The target is a DUF5677 domain-containing protein from Enterococcus, or possibly one domain of it.

Target sequence: METKEDVYFKIKNAMNLTDNIFDECDSIFKRKGLDYDVYDRVFFSMFRKLIVRWKGVGILLKNDQAENADVFMRTIVELEGCLEFILLENNIELISKKVISYEYNSLLEQIKVLSVSNKEAATEAKKKLHSESVFEQVKAEIDKKKSLGKYKYYWANVYLDKNIGNFIELMEYIDQFYNLNVIDGYSQFWKQRYKNLSTEIHSNILKIRHFDFDYYRSSYTKEELFSVMDLLIMFDTVLSDFISYLKTKYNVDSESEKNIDILKTKLVNIILQDKSKILD

The starting design is a 94-residue minibinder: MRRFRFDDSPFSRAERRAALEHAKDMLDELFADEDRASDEEREALEKLYDVLETTDDMRVVRHAFAVFVFFFSAIMMAYERRRDDDDRDRRRRR

This is the structural model for those sequences.
Amino acid sequence: METKEDVYFKIKNAMNLTDNIFDECDSIFKRKGLDYDVYDRVFFSMFRKLIVRWKGVGILLKNDQAENADVFMRTIVELEGCLEFILLENNIELISKKVISYEYNSLLEQIKVLSVSNKEAATEAKKKLHSESVFEQVKAEIDKKKSLGKYKYYWANVYLDKNIGNFIELMEYIDQFYNLNVIDGYSQFWKQRYKNLSTEIHSNILKIRHFDFDYYRSSYTKEELFSVMDLLIMFDTVLSDFISYLKTKYNVDSESEKNIDILKTKLVNIILQDKSKILD
Amino acid sequence: MRRFRFDDSPFSRAERRAALEHAKDMLDELFADEDRASDEEREALEKLYDVLETTDDMRVVRHAFAVFVFFFSAIMMAYERRRDDDDRDRRRRR
């Protein structure tokens, strides 16, 4: 059985390997005279958030903060799911449009929060946002679709003609896209996992505190262990899809990527070691 | 079926082999105790394993493996909950 220290070092080592993979990407780009564009930088920002959140999960679990680790894992589920959707189709232009639509939405939400305390600053931030060409294009596409009378805004639909209305429906879209035909319930497992992380935190705190005032869930459970493994596998999947996106976008040959492949193999092995022993 | 571009490097093949080995270990763990999964659940995991073996697209491999792991985890968590409930019920009867 994995100890809380073993889980902490698994997460830490996986994130450190991810940093090493990105360092190798930087080295390849430097040697080839390539430079990251705005879309690449949004992806790297999203992965940096994942790395920070994952390291936080490790620290929280090691220090008997299981409730707080579950909160972080919920945000990890959301970000990994968004990354999977963005990287879903092998179409560089569409992937770029999806990631910038995601970033636009994120910035708008930040401006909305600012407007509660400082409406003038929020108005100015919105003007600055739309002065950037790429975000002006996103806004123009939203306005065009609204003028046609059928559009309800959700970031995933800006450049797609789809009816995705929230994160759960985004995960349903991913399930339908792959259409593995062997499981009707992939979206159900994904929905259940996402809801269990949220509901477990809120329901356990309120309900348990009411009936058993001294109860605190300070230690992680087998459910958190399964969640860590599942979400690290998903992290590995979206990381590999992003690396494939960069290789395709910049036409990087397989000789140049050998060190990345070695590091990715180490990453998968670290994530999956002791998976078969979880129930011992 | 949607075709992705994919890596056909020796390391991509090694990644696929590693996923298959881990999936097999999870199936072996699941089959070690007949009470862990229904016949339907076992059949579903075996079909996902077949997808892992047969698809020619590493993106499908990665996604199918993630789905495999999620399904395995859901089965095992349901088993653990049933076992915990039975233990609690036995203590209550005393």

The site is mostly helical. It combines the target's aromatic Y178, Y186, F189, W190 and F226, its acidic E84, D230 and D241, and a loop spanning L180 to G185. The binder lays its third helix across this surface, with the other two helices alongside.

All structures and effects on binding described here come from a prediction model, not from laboratory tests. Each design changes the incumbent, the best binder so far.

## Design 1: R59Q

What's the likely effect of R59Q?

Prediction: Likely a gain in binding.

On the binder's third helix, R59 hydrogen-bonds to the backbone of target L87 and forms a salt bridge with target D241. Glutamine keeps the hydrogen bond and rests against target Y178 and D241, while binder R62 gains a hydrogen bond to target S244. The charge may be dispensable because R62 already pairs with D241. R59Q is carried forward.

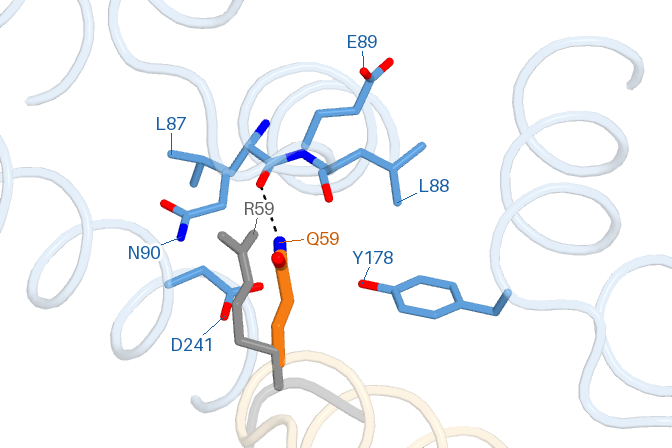
R59Q near target L87, Y178 and D241, with the old side chain gray, the new one orange and target residues blue. Only one of the repeated predictions is pictured each time, with dashes for its possible hydrogen bonds; the text counts only contacts that most of the models share.

## Design 2: V67F

Weaker or stronger: the binder with V67F?

Prediction: Weaker.

V67, in the third helix, touches target Y186. Phenylalanine also reaches target D175 and L180, but binder H63 loses Y186 and binder L48 loses L180. The bulky, nonpolar ring may gain its contacts at its neighbours' expense.

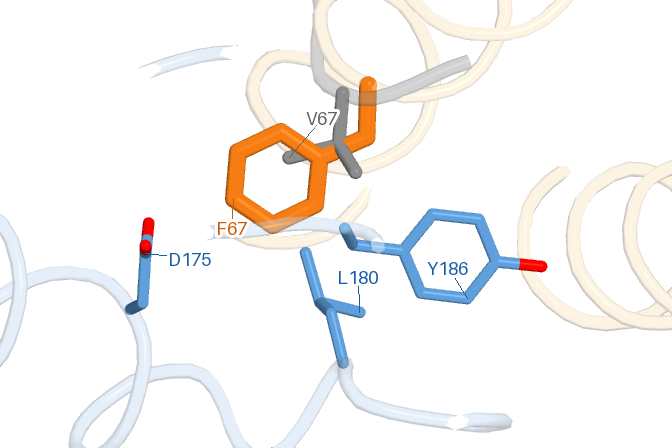
V67F with target D175, L180 and Y186.

## Design 3: M26L, F71L, S73H, E80D

Would M26L, F71L, S73H and E80D make the binder better?

Prediction: Probably not; it looks worse.

In the binder's first helix, position 26 lets go of target K275. In the third, position 71 loses target F189 and D80 only grazes target K222, although H73 keeps serine's contacts with target F226 and D230. The pose shifts, and no single change can be blamed.

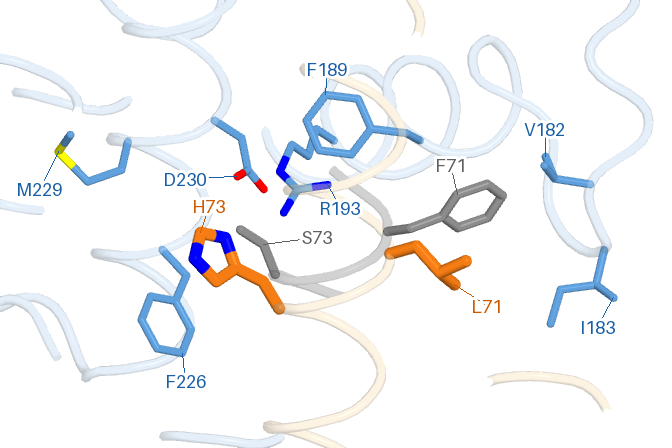
S73H and F71L with target F189, F226 and D230.

## Design 4: E29A, R62A, F70L, S73A

I need a binder at least as good as the incumbent. Does the variant with E29A, R62A, F70L and S73A clear that bar?

Prediction: No, it falls far short.

The model cannot place this binder reliably. In the incumbent, R62 bonds to target D241 and S244, S73 bonds to target D230, and F70 sits against target Y186, F189, W190 and D230. E29 only brushes target L279. Removing two polar anchors while shrinking the central ring is plausibly too much at once.

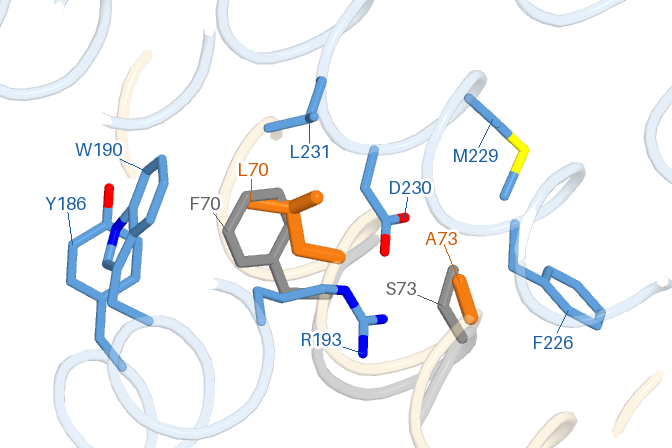
F70L and S73A, laid onto the incumbent's pose, with target Y186, W190, F226 and D230.

## Design 5: E15S, Q59N, F71V, R88H

Do E15S, Q59N, F71V and R88H leave the binder's predicted affinity intact?

Prediction: No, affinity drops sharply.

Asparagine, a carbon shorter than glutamine, loses the hydrogen bond to the backbone of target L87. Binder V71 keeps target F189 and adds I183, S15 removes a like-charge pairing with target D236, and position 88 has no lasting contact either way. The shorter reach at 59 is a reasonable suspect, though it is not tested alone.

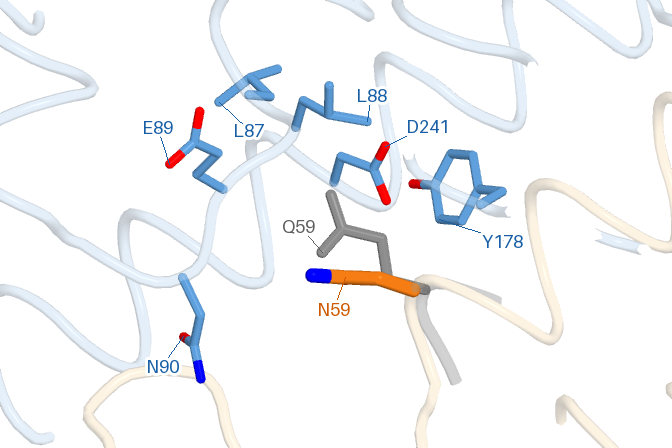
Q59N with target L87, L88, Y178 and D241.

## Design 6: L48Y

What's the likely effect of L48Y?

Prediction: Likely a loss in binding.

From the binder's second helix, L48 lies against L180 and V182 in the target's loop. Tyrosine keeps only V182, and binder V69 and M76 lose target M229 and F226. A rigid ring may suit this patch less well than a compact aliphatic side chain.

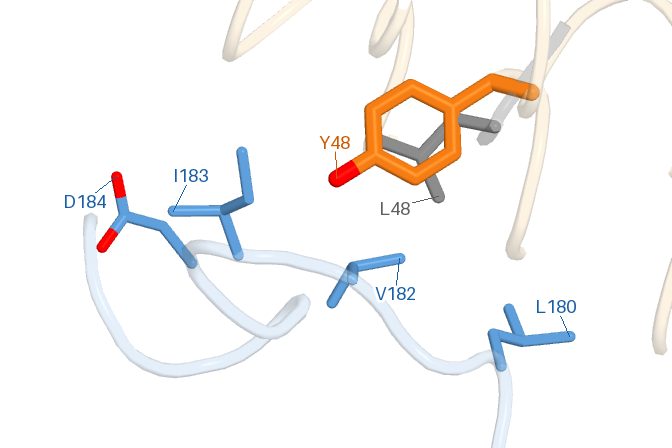
L48Y with target L180, V182, I183 and D184.

## Design 7: E80S

Weaker or stronger: the binder with E80S?

Prediction: Neither.

E80, late in the third helix, forms a salt bridge with target K222. Serine gives this up and only skims K222 and L279. Salt bridges at an interface's edge often add little, because water competes for both charges, and that may apply here. The incumbent stays.

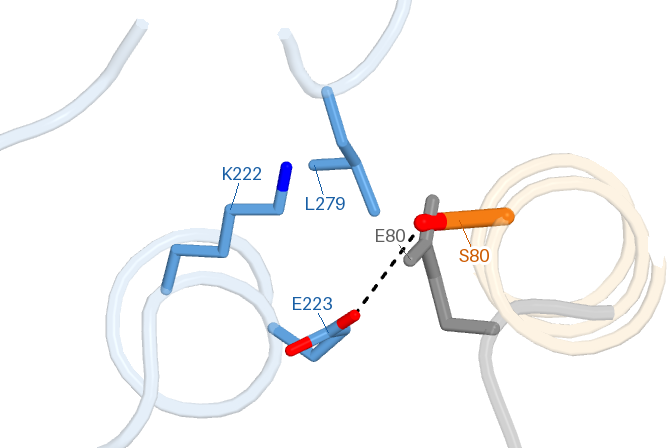
E80S with target K222, E223 and L279.

## Design 8: L48F

Would L48F make the binder better?

Prediction: Probably not; it looks worse.

Phenylalanine keeps both of leucine's target partners, L180 and V182, and binder K47 now touches V182 as well, so the contacts do not explain the loss. With both aromatic variants faring worse, shape seems a likelier cause than tyrosine's hydroxyl.

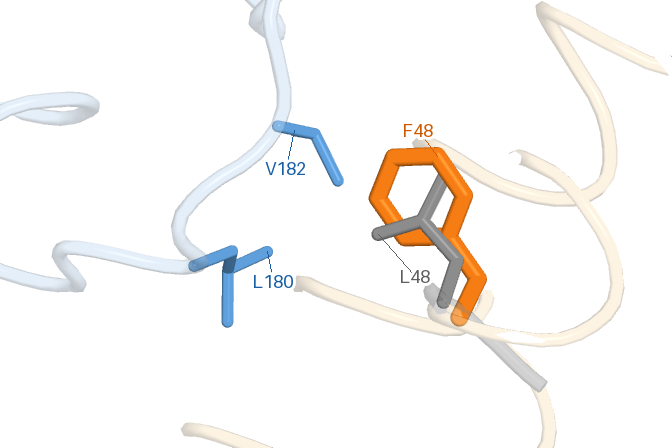
L48F with target L180 and V182.

## Design 9: M26Q, F70R, M77F, E80D

Is the variant with M26Q, F70R, M77F and E80D at least as good as the incumbent?

Prediction: No, it falls well short.

Binder R70 hydrogen-bonds to target Y186 and still touches W190, but loses F189 and D230. Burying a charge among aromatic rings is probably costly. The other changes cloud the picture: Q26 leaves target K275, and D80 trades its salt bridge for a position near the like-charged target E223. F77 keeps methionine's partners, and the pose moves.

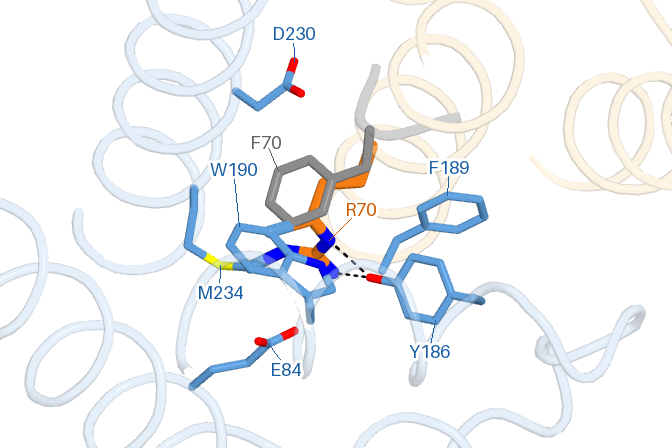
F70R with target Y186, F189, W190 and D230.

## Design 10: F11L, H22I, F70L, E80D

Does predicted affinity survive F11L, H22I, F70L and E80D intact?

Prediction: No, it drops steeply.

The contacts offer no clear explanation. In the first helix, L11 and I22 still touch target D261 and L272. L70 keeps phenylalanine's partners, and D80 keeps the salt bridge. Leucine may fill the aromatic pocket less fully, but this design does not isolate it.

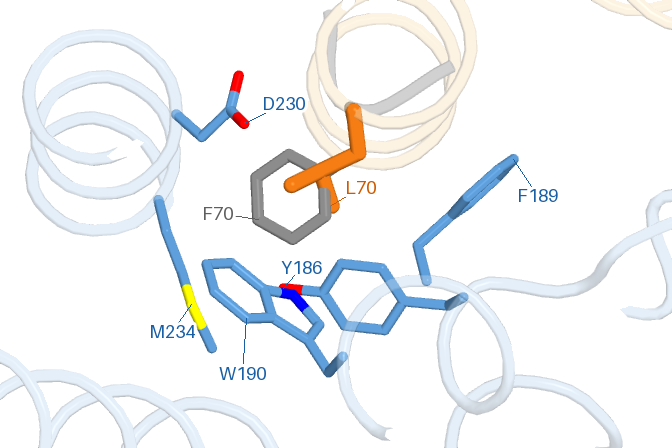
F70L with target Y186, F189, W190, D230 and M234.

## Design 11: V69Y, F70P, E80D, R88L

What's the likely effect of V69Y, F70P, E80D and R88L?

Prediction: Likely a large loss in binding.

Binder Y69 adds a hydrogen bond to target K275, but P70 loses target F189 and W190. Proline also lacks the backbone hydrogen that a helix relies on, so it may distort the main binding helix. D80 scarcely reaches target K222, L88 makes no lasting contact, and the binder shifts.

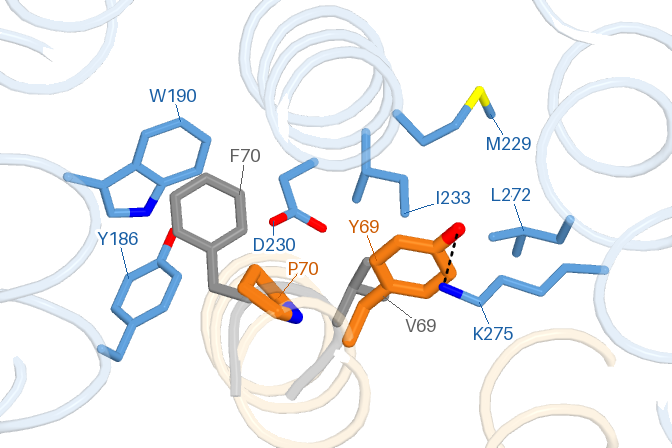
V69Y and F70P with target Y186, W190, D230 and K275.

## Design 12: V60H

Weaker or stronger: the binder with V60H?

Prediction: Weaker.

V60, in the third helix, rests on target Y178. Histidine keeps that contact and adds a hydrogen bond to Y178's backbone, while binder L48 loses target L180. The new bond may not repay the cost of placing a larger, polar ring where valine sits.

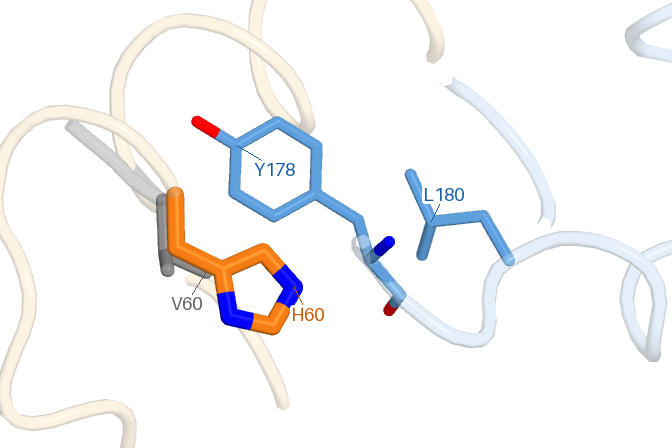
V60H with target Y178 and L180.

## Design 13: L48I, V51F, F70Y, R88Y

Would L48I, V51F, F70Y and R88Y make the binder better?

Prediction: Probably not; it looks much worse.

Binder Y70 keeps only target F189, losing Y186, W190 and D230, and the pose changes. The pocket may not accommodate the added hydroxyl. The second helix could also be responsible: I48 swaps target L180 for I183, while F51 settles onto L180. Y88 has no consistent partner.

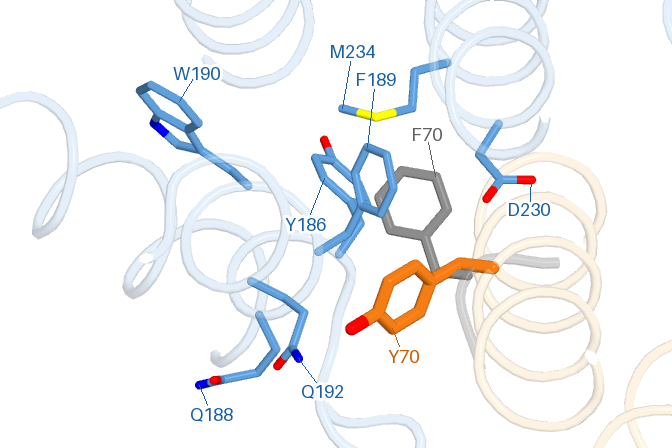
F70Y with target Y186, F189, W190 and D230.

## Design 14: M26R, R62L, H63W, M77F

Can the variant with M26R, R62L, H63W and M77F at least match the incumbent?

Prediction: No, it falls far below it.

No dependable binding pose emerges. Leucine cannot reproduce R62's bonds to target D241 and S244. Tryptophan is much bulkier than H63, which bonds to target E84 beside Y178 and Y186. R26 puts a positive charge where methionine meets target K275, and F77 enlarges the residue facing target F226. Any of these could contribute.

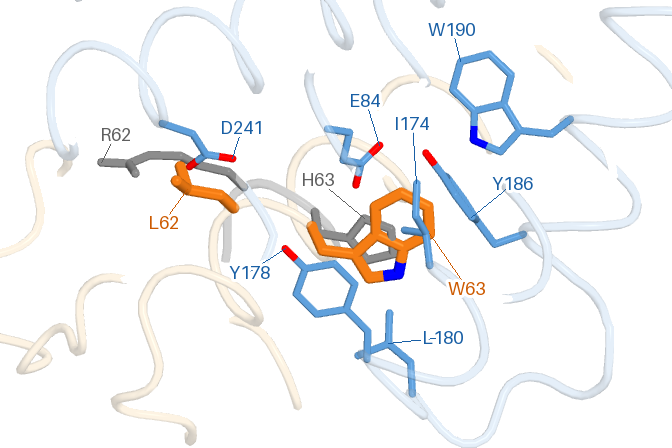
H63W and R62L, laid onto the incumbent's pose, with target E84, Y178, Y186 and D241.

## Design 15: F4I, F11Q, V67H, F71L

Do F4I, F11Q, V67H and F71L leave the predicted affinity intact?

Prediction: No, affinity actually increases.

Where binder V67 touches only target Y186, histidine also meets V182, G185 and F189 and hydrogen-bonds to the backbone of D184. Unlike phenylalanine, it offers the loop a polar partner, which may explain the contrast with V67F.

In the binder's opening loop, I4 finds target S244, where F4 has no stable contact. Q11 keeps target D261 and adds E257, and L71 keeps F189. The credit belongs to the set, and all four changes are carried forward.

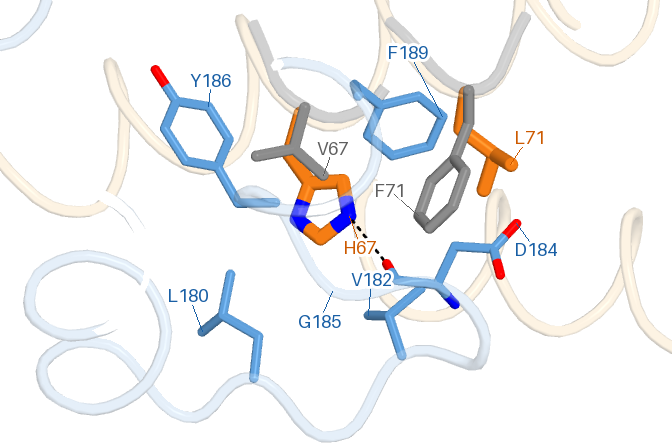
V67H and F71L with target V182, D184, G185, Y186 and F189.

## Design 16: H63Y

What's the likely effect of H63Y?

Prediction: Likely a loss in binding.

Tyrosine reaches target I174, L180 and M234 and hydrogen-bonds to D175. However, it gives up histidine's bond to target E84 and its contact with Y186, and binder D7 and K47 lose their bonds to target K247 and N181. Histidine's fit with E84 appears to matter more than a wider reach.

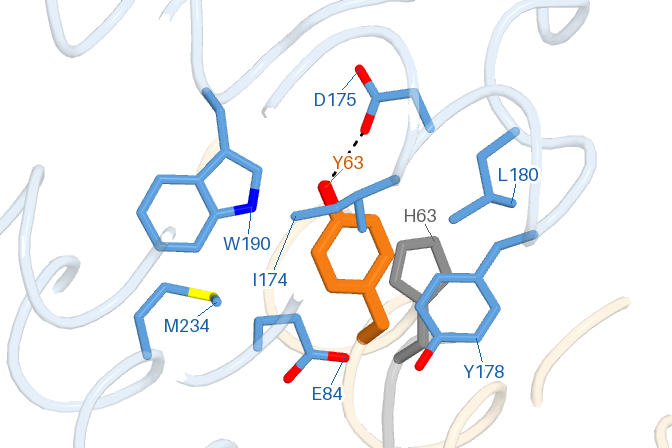
H63Y with target E84, I174, D175, Y178 and L180.

## Design 17: A74D

Weaker or stronger: the binder with A74D?

Prediction: Weaker.

A74, in the third helix, sits against target F189. Aspartate trades this for a salt bridge with target R193, while binder H63 loses Y186 and binder H67 loses V182. A charge beside the aromatic patch probably costs more than the bridge returns, and aspartate is also a poorer helix former than alanine.

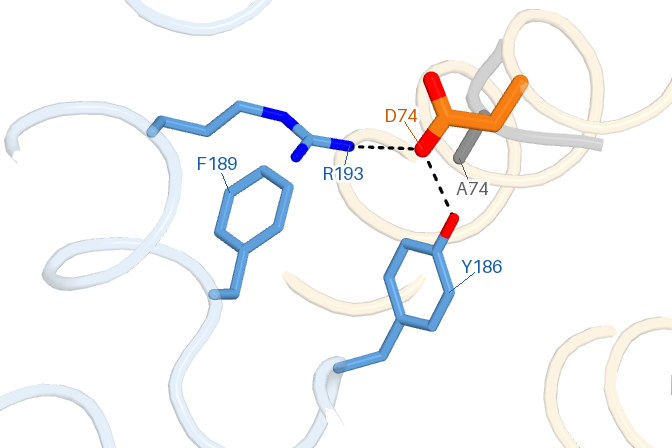
A74D with target Y186, F189 and R193.

## The final design

The best overall is design 15, which carries F4I, F11Q, R59Q, V67H and F71L. It is predicted to bind far better than the starting design, and its interface is modelled with confidence.

Final sequence: MRRIRFDDSPQSRAERRAALEHAKDMLDELFADEDRASDEEREALEKLYDVLETTDDMQVVRHAFAHFVFLFSAIMMAYERRRDDDDRDRRRRR

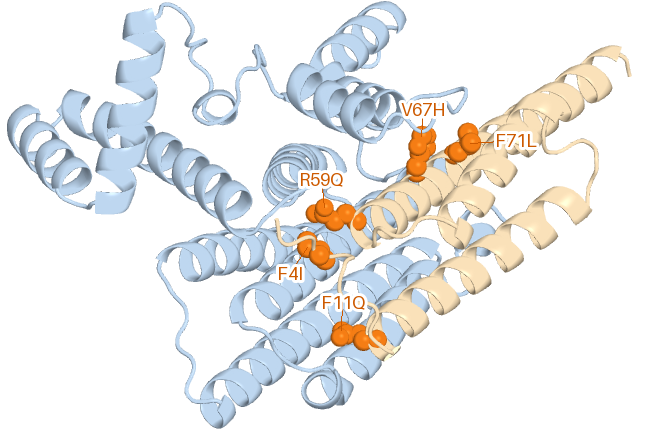
The final complex, with the target pale blue, the binder pale orange and the side chains that differ from the start as orange spheres.

## What this target wants

The predictions favor an unbroken third helix with phenylalanine at binder position 70, set against target Y186, F189, W190 and M234. Every design that replaces it fares far worse, although each also carries other changes.

Around this core, they favor polar side chains of suitable reach: Q59 for the backbone of target L87, and H63 for target E84. With less direct evidence, they also favor R62 for target D241 and S244, H67 for the backbone of target D184, and S73 for target D230.

Compact nonpolar residues are preferred at binder L48, V60 and A74, which face the target's V182, Y178 and F189. Position 80 tolerates serine in place of its salt bridge.

The predictions argue against aromatic rings at 48, histidine at 60, tyrosine at 63, phenylalanine at 67 and aspartate at 74. On this surface, a new contact or bond often fails to make up for the fit it displaces.